# Design review: an antibody Fv against a Polaribacter plasmid stabilization protein

The target is a plasmid stabilization protein from Polaribacter, and the binder is an antibody Fv. Every structure and binding outcome here comes from prediction, and nothing has been measured.

Target sequence: MIIKWTDLAYDSFEDEIDFIINKWNKKEALKFSVLVQGFLILLEENPYLGKMSSYKGFRQFVLSTQTKIWYKIDEKMEIIYISFFWNNKKHPTNLIKYLK

Starting design: VH: EVQLVESGGGVVQPGGSLRLSCVASGFTVSDYIMNWVRQAPGKGLEWVAFVRAYSGRKYYAESVRGRFTISRDDSKNTVFLQMDSLRPEDTAIYYCAKDLDYKFFIPPRLVFEHWGQGTLVTVSS VL: QSALTQPASVSGSPGQSITISCTGTTSDIEDLDDVSWYQQHPGKAPKAIIFDVSKRPSGISNRFSGSKFGNTASLTISGLQAEDEADYYCAALDDFLNALFGGGTKVTVL

Here is the predicted structure of the unmutated complex.
Amino acid sequence: MIIKWTDLAYDSFEDEIDFIINKWNKKEALKFSVLVQGFLILLEENPYLGKMSSYKGFRQFVLSTQTKIWYKIDEKMEIIYISFFWNNKKHPTNLIKYLK
Amino acid sequence: EVQLVESGGGVVQPGGSLRLSCVASGFTVSDYIMNWVRQAPGKGLEWVAFVRAYSGRKYYAESVRGRFTISRDDSKNTVFLQMDSLRPEDTAIYYCAKDLDYKFFIPPRLVFEHWGQGTLVTVSS
Amino acid sequence: QSALTQPASVSGSPGQSITISCTGTTSDIEDLDDVSWYQQHPGKAPKAIIFDVSKRPSGISNRFSGSKFGNTASLTISGLQAEDEADYYCAALDDFLNALFGGGTKVTVL
């Protein structure tokens, strides 16, 4: 399947990178970027790798102790849409906004 | 074939403004990280700014922050560098450079794959 | 504020091997595999010759090789040819993932 990113996915990924640089350093930010890339390679061959969520059509995968990746599969188009990255330290009400 | 063509350079007084353009062909600019890199006469390369693929987030070298603005017009497949409050130390050849393919989605990997021929900016009183 | 340090010049005879050093901080060089090298002939735009410390872009001769040890990255040109006479720049990412270039090394073929 082909992977595509939503605008929110790009924005939330960049927020995670900025968070990691400010809290730790660039080395940890690049480790996170490599970790994301490794997951996306696996996901292309294993679209159902992430756990089905209680929110319709969304799947989630734990990338690290702080961050989950959320995605949807369009089976007709054979496209995986990376929907957003979620930091567990954010207020849960903001998660609901992303799930629309 | 990939091509990058810079334009808009010229001679300007300190405190003046210039707008550089980089017209791309052979690829879609919004799919890649696009950079401006400059080289003062007889000096080395200095990174100036980049704009990210898709999201369009903009990043600047400290030496130009608050004075320069990078932007992208996807309908014209063009990247711009608006340069305000120009200083003599901004005198350089300005190159537009295409970064690596976005499909691995890693922050800039420092692989300026294709470069334009550059456009000369001279800031003198 | 950080800078990558390169020698100002390196020279060699045709057929010899030369090595250009690029020294930075632990965070710039040692910790990550984010070093790249650029060749620039006079009046021309730079051209990428090495990325990820040791990988070559398509179309780059295997005479160019890269490595690193500690805080120093190295570019080696084997079988030196007249066309290799150029300026060479190393680059790495700074603490904020922005590009940071070395001062450049002029290679002269004697």

Numbering runs sequentially along each chain. Binder residues carry VH or VL, and residues without a chain label belong to the target.

The starting design lies across a mostly helical surface. In CDR-H2, VH R52 and VH R57 face the acidic patch of E14, D15 and D18, while VH Y54 rests against Y10. CDR-H3 places VH F105 on the aromatic cluster of W5, Y10 and F13, with its neighbours against S33 and Q37. The VL loops cover I21, K26, K27 and L30. Each step edits the template, meaning the best design so far, and is judged against it.

## The acidic patch and the aromatic cluster

Step 1, VH R57V with VL L93M/D94Q, is predicted to be deleterious. In the template, VH R57 forms salt bridges with E14, D15 and D18, and both edited VL residues lie by K26. The variant cannot be placed reliably. Valine could not keep those charge pairs, a plausible cause, though the VL edits may contribute.

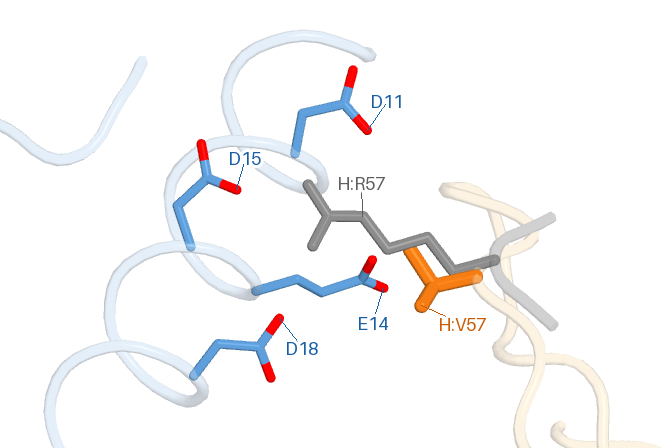
VH R57V, laid onto the template's pose near D11, E14, D15 and D18, with the old side chain gray, the new one orange and target residues blue. Throughout, dashed lines are the polar contacts of just the one model drawn; the text counts only contacts that most of the models share.

Step 2, VH Y54H/F105P with VL F96Y, gives a better predicted binder and becomes the template. VH H54 still lies against Y10. VH P105 keeps W5 and Y10 but gives up F13, and VL Y96 loses the contact with I21. Fewer contacts do not explain a gain; proline may favor a useful loop shape.

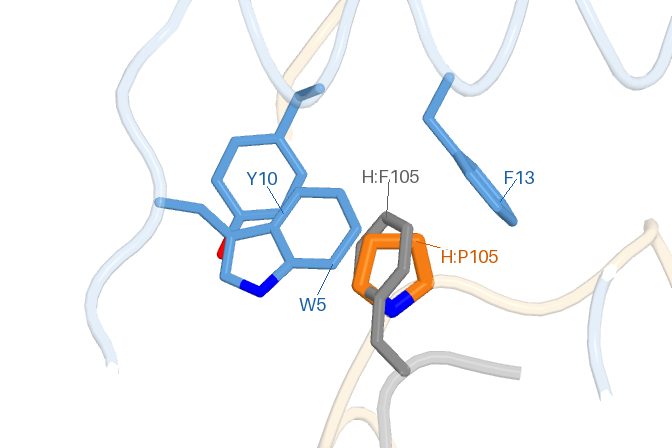
VH F105P beside W5, Y10 and F13.

In step 3, VH S55D/I106H with VL D95F is predicted to destabilize the complex greatly. VH S55 hydrogen-bonds to E14 in the template, while the other two positions only graze the target. The new pose is uncertain, but an aspartate beside E14 would probably be repelled.

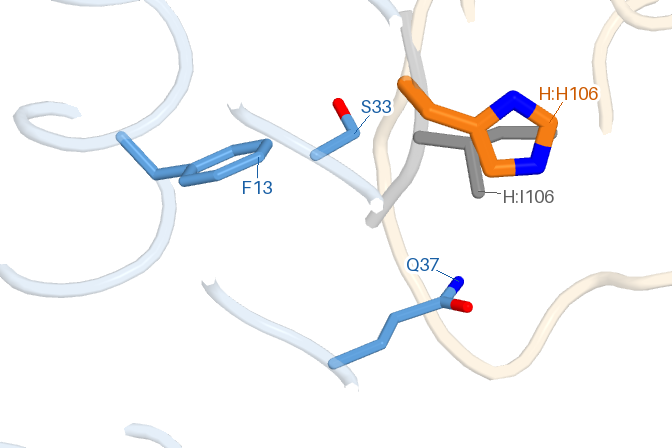
VH I106H beside F13, S33 and Q37.

Step 4, VH D31R/P105G, is predicted to be neutral, so the template stays. VH position 31 makes no lasting contact either way. Glycine loses the proline's contact with W5 and only brushes Y10, while VH F104 gains contact with E44, perhaps compensating.

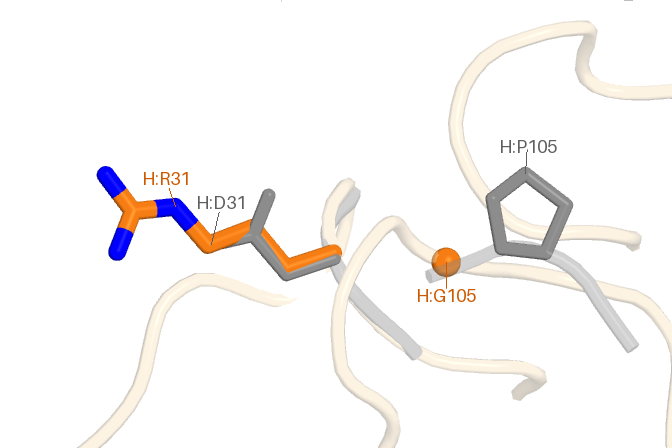
VH D31R/P105G, with the old binder laid onto the new pose and no target residue near enough to draw.

## CDR-H3 and its flanking loops

Step 5, VH I106P/P107S with VL L93W, brings a predicted loss. The template's VH P107 sits against I17 and S33, and the backbone of VL L93 hydrogen-bonds to K26. Moving the proline may reshape CDR-H3, but without a dependable pose the cause stays open.

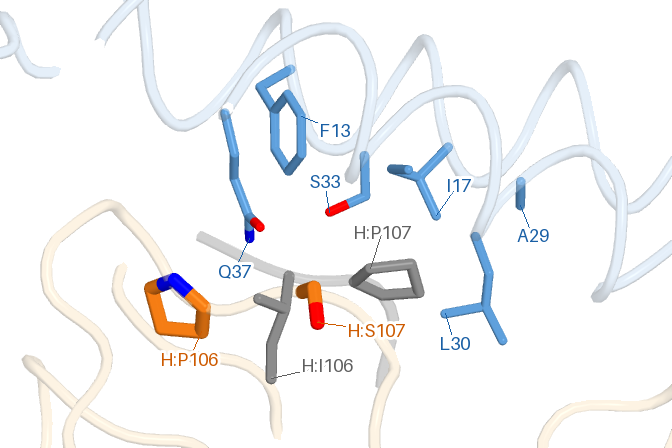
VH I106P/P107S among F13, I17, A29, L30, S33 and Q37.

Step 6, VH S55K/P105E with VL L93D, yields a far poorer predicted binder. Its placement is unresolved. The edits remove the hydroxyl beside E14 and put a charge where proline meets W5 and Y10, a surface likely to suit nonpolar partners.

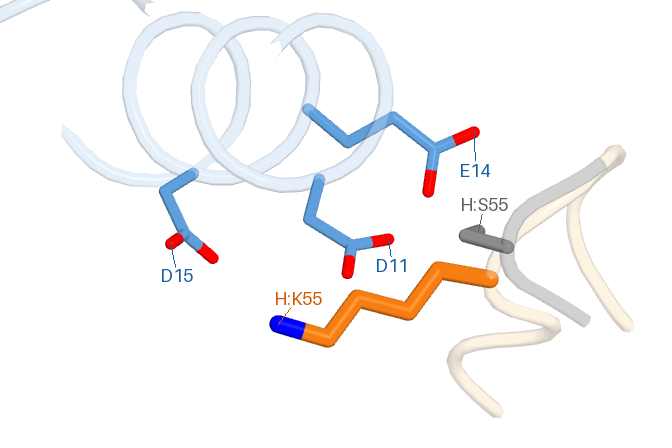
VH S55K near D11, E14 and D15.

In step 7, VH Y59H/I106Q is predicted to be beneficial, and both edits carry forward. VH H59 drops a faint contact with D18. VH Q106 skims F13, S33 and Q37 as isoleucine does, and also reaches L30. VH P107 gains A29, while VL L32 leaves L30. Glutamine may better suit the polar S33 and Q37, though neither edit is tested alone.

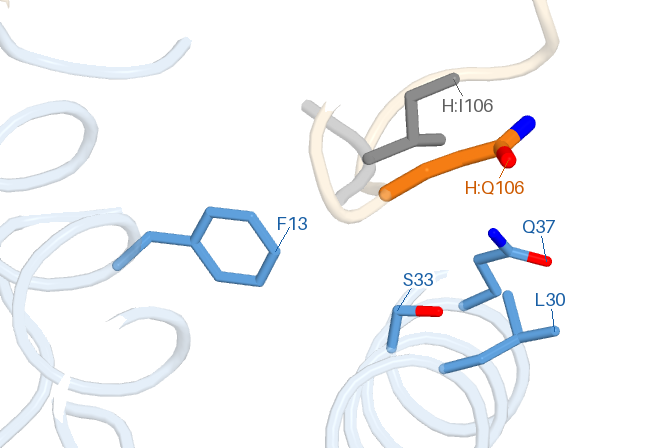
VH I106Q beside F13, L30, S33 and Q37.

Step 8, VH H54M/P105L with VL L93E, produces a large predicted loss. In this template VH P105 nestles against W5, F13, V36 and Q37, with a backbone hydrogen bond to Q37. Leucine loses V36 and bonds to S33 instead, suggesting a shifted loop. VH M54 keeps Y10, and VL E93 trades a backbone hydrogen bond to K26 for a salt bridge. These changes hardly explain the size of the loss.

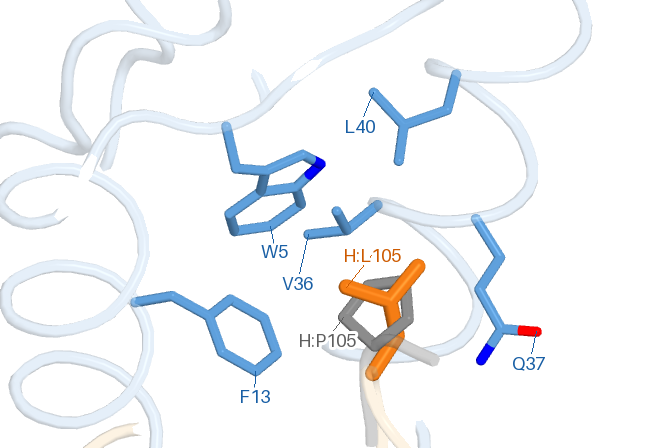
VH P105L among W5, F13, V36, Q37 and L40.

## Around target K26 and E14

Step 9, VH K103W with VL D31N/D34I, is predicted to destabilize the complex. VH position 103 stays out of steady contact, and VL position 31 remains at the edge of K27. VL I34 forfeits the salt bridge to K26, a likely cost even though VL D28 picks one up. Elsewhere, VH R52 loses D18, and VH P107 loses I17 and A29.

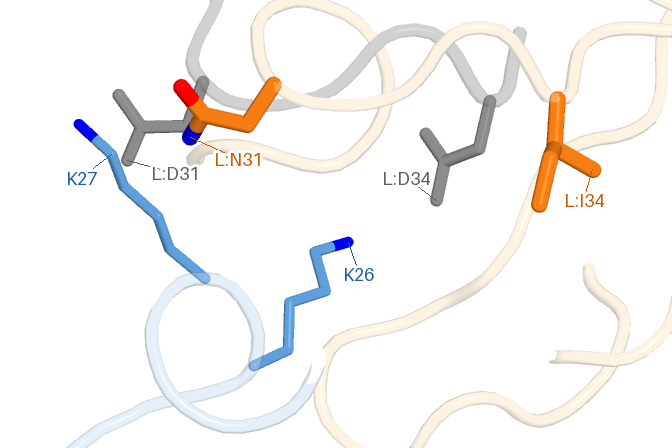
VL D31N/D34I near K26 and K27.

In step 10, VH R52H/P105Y with VL D95W is predicted to be strongly deleterious. The template's VH R52 pairs with E14 and D18, and VL D95 hydrogen-bonds to the K26 backbone. No trustworthy pose emerges. Histidine, shorter and mostly uncharged, probably cannot stand in for arginine, and tyrosine may disturb the loop shape set by proline.

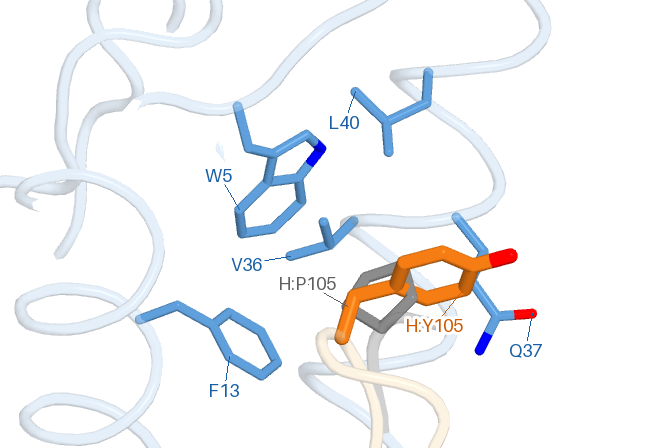
VH P105Y among W5, F13, V36, Q37 and L40.

Step 11, VH R52Y/H54F/F104L, makes a poorer predicted binder. VH Y52 touches E14 and hydrogen-bonds to D18, but the arginine's salt bridges are gone. VH F54 keeps Y10 and adds E14, and VH L104 retains the phenylalanine's contacts with W5, Y10 and F13. New backbone hydrogen bonds to E14 may be a poor exchange for the lost charge.

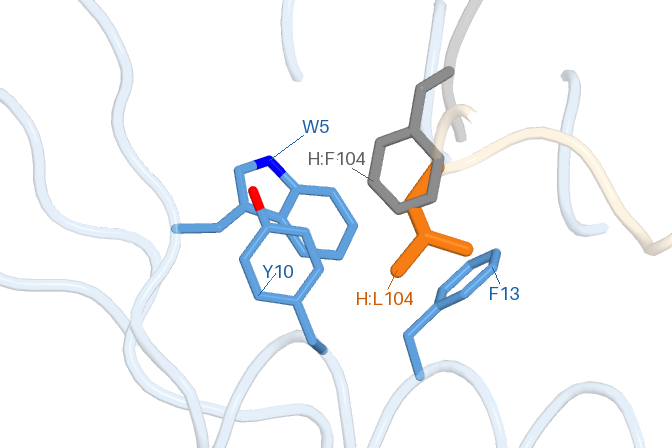
VH F104L beside W5, Y10 and F13.

Step 12, VH S55T/P107A with VL D95Q, is predicted to stabilize the complex and becomes the template. Where serine makes only glancing contact, VH T55 fits against Y10, D11 and E14 and hydrogen-bonds to E14. VH A107 keeps I17 and L30, loses A29 and adds a backbone hydrogen bond to S33, possibly through the amide hydrogen that proline lacks. VL Q95 lets go of N25 and K26. Elsewhere, VH H54 hydrogen-bonds to Y10, VH K103 pairs with E44 and VH F104 reaches I3. No single edit can take the credit.

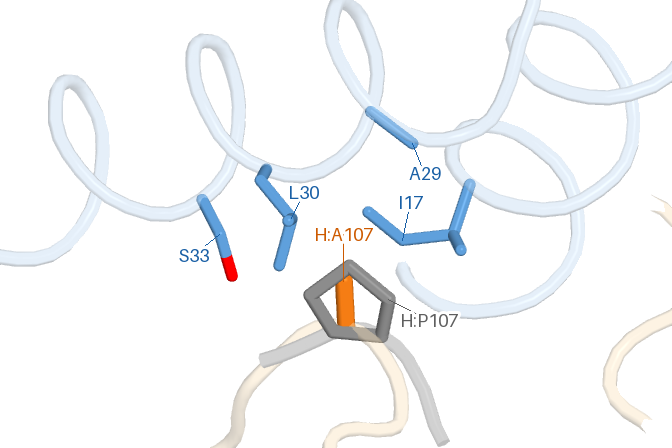
VH P107A beside I17, A29, L30 and S33.

With VH H54F and VL D34K/L97I, step 13 shows a large predicted loss. VH F54 stays against Y10 but lacks histidine's hydrogen bond, and VL I97 keeps I21. VL K34 replaces the salt bridge to K26 with a like charge, which probably repels it.

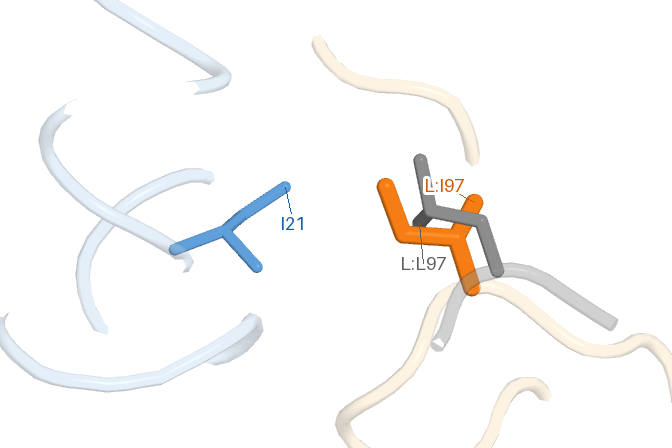
VL L97I beside I21.

## The periphery and the hydrophobic flanks

Step 14, VH I33D/D101S with VL I29V, delivers a predicted gain and is carried forward. None of these positions holds a target contact before or after, so the effect is presumably indirect. VH F104 adds I41, and VL L97 adds K26 and L30. Meanwhile, VH R52 loses its salt bridge to D18, and VH T55 and VH R57 lose their polar bonds to E14.

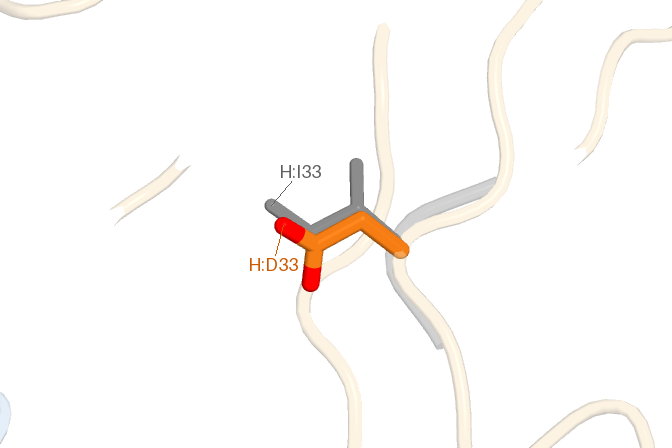
VH I33D, with no target residue near enough to draw.

Step 15, VH F104L with VL D28E/L97R, gives a much poorer predicted binder. VH F104 spans I3, L40, I41 and E44, whereas leucine settles on Q37. VL R97 keeps I21 and gains a salt bridge to D18 but leaves K26 and L30, and VL E28 loses a faint contact with K26. The bonds from VH H54 to Y10 and VH K103 to E44 also disappear. Reduced hydrophobic contact on both flanks is a likely cause.

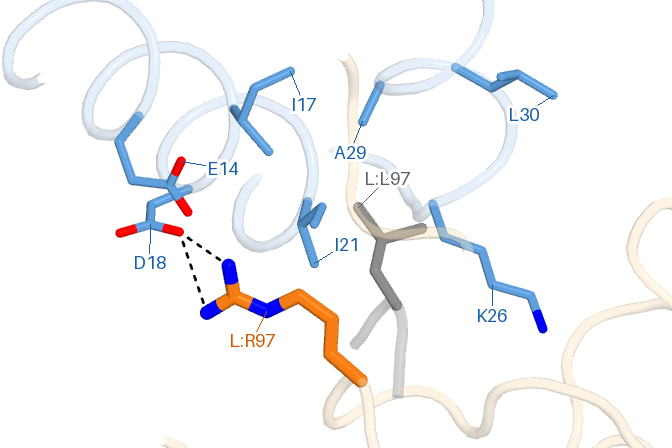
VL L97R near I17, D18, I21, K26 and L30.

## The whole interface

The best design is the one from step 14, a far better predicted binder than the start, with a confidently modelled interface. It carries VH I33D/Y54H/S55T/Y59H/D101S/F105P/I106Q/P107A and VL I29V/D95Q/F96Y.

Final design: VH: EVQLVESGGGVVQPGGSLRLSCVASGFTVSDYDMNWVRQAPGKGLEWVAFVRAHTGRKHYAESVRGRFTISRDDSKNTVFLQMDSLRPEDTAIYYCAKDLSYKFPQAPRLVFEHWGQGTLVTVSS VL: QSALTQPASVSGSPGQSITISCTGTTSDVEDLDDVSWYQQHPGKAPKAIIFDVSKRPSGISNRFSGSKFGNTASLTISGLQAEDEADYYCAALDQYLNALFGGGTKVTVL

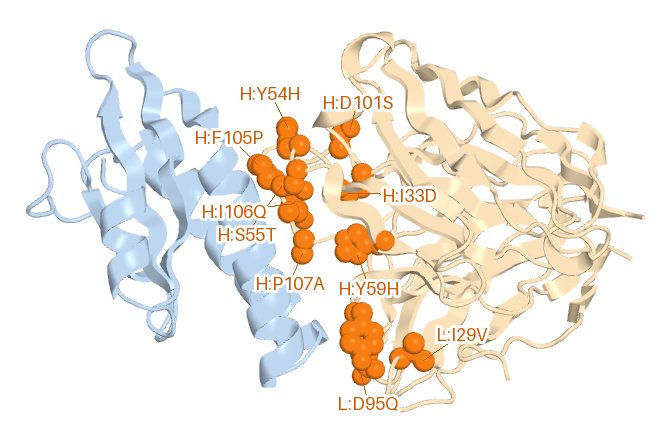
The final complex, with the target pale blue, the binder pale orange and side chains that differ from the start as orange spheres.

Because edits always come in groups, the preference at each position is an inference. The predictions favor complementary charges: VH R52 and VH R57 at the acidic patch, VL D34 opposite K26, and VH K103 by E44. They also favor hydrophobic anchors on both flanks, with aromatic VH F104 on I3, L40 and I41, and aliphatic VL L97 on I21 and L30.

Between these anchors, the models favor compact VH P105 and VH A107, whose backbones bond to Q37 and S33, with polar VH Q106 in the middle. Near Y10 they favor a hydrogen-bonding ring at VH 54 and a small hydroxyl side chain at VH 55. Leucine is best kept at VL 93, whose backbone holds K26, since every replacement belongs to a predicted loss. The predictions argue against removing the CDR-H2 arginines or VL D34, shrinking VH F104, placing charge at VH 55 or VL 97, and putting bulky or charged side chains at VH 105.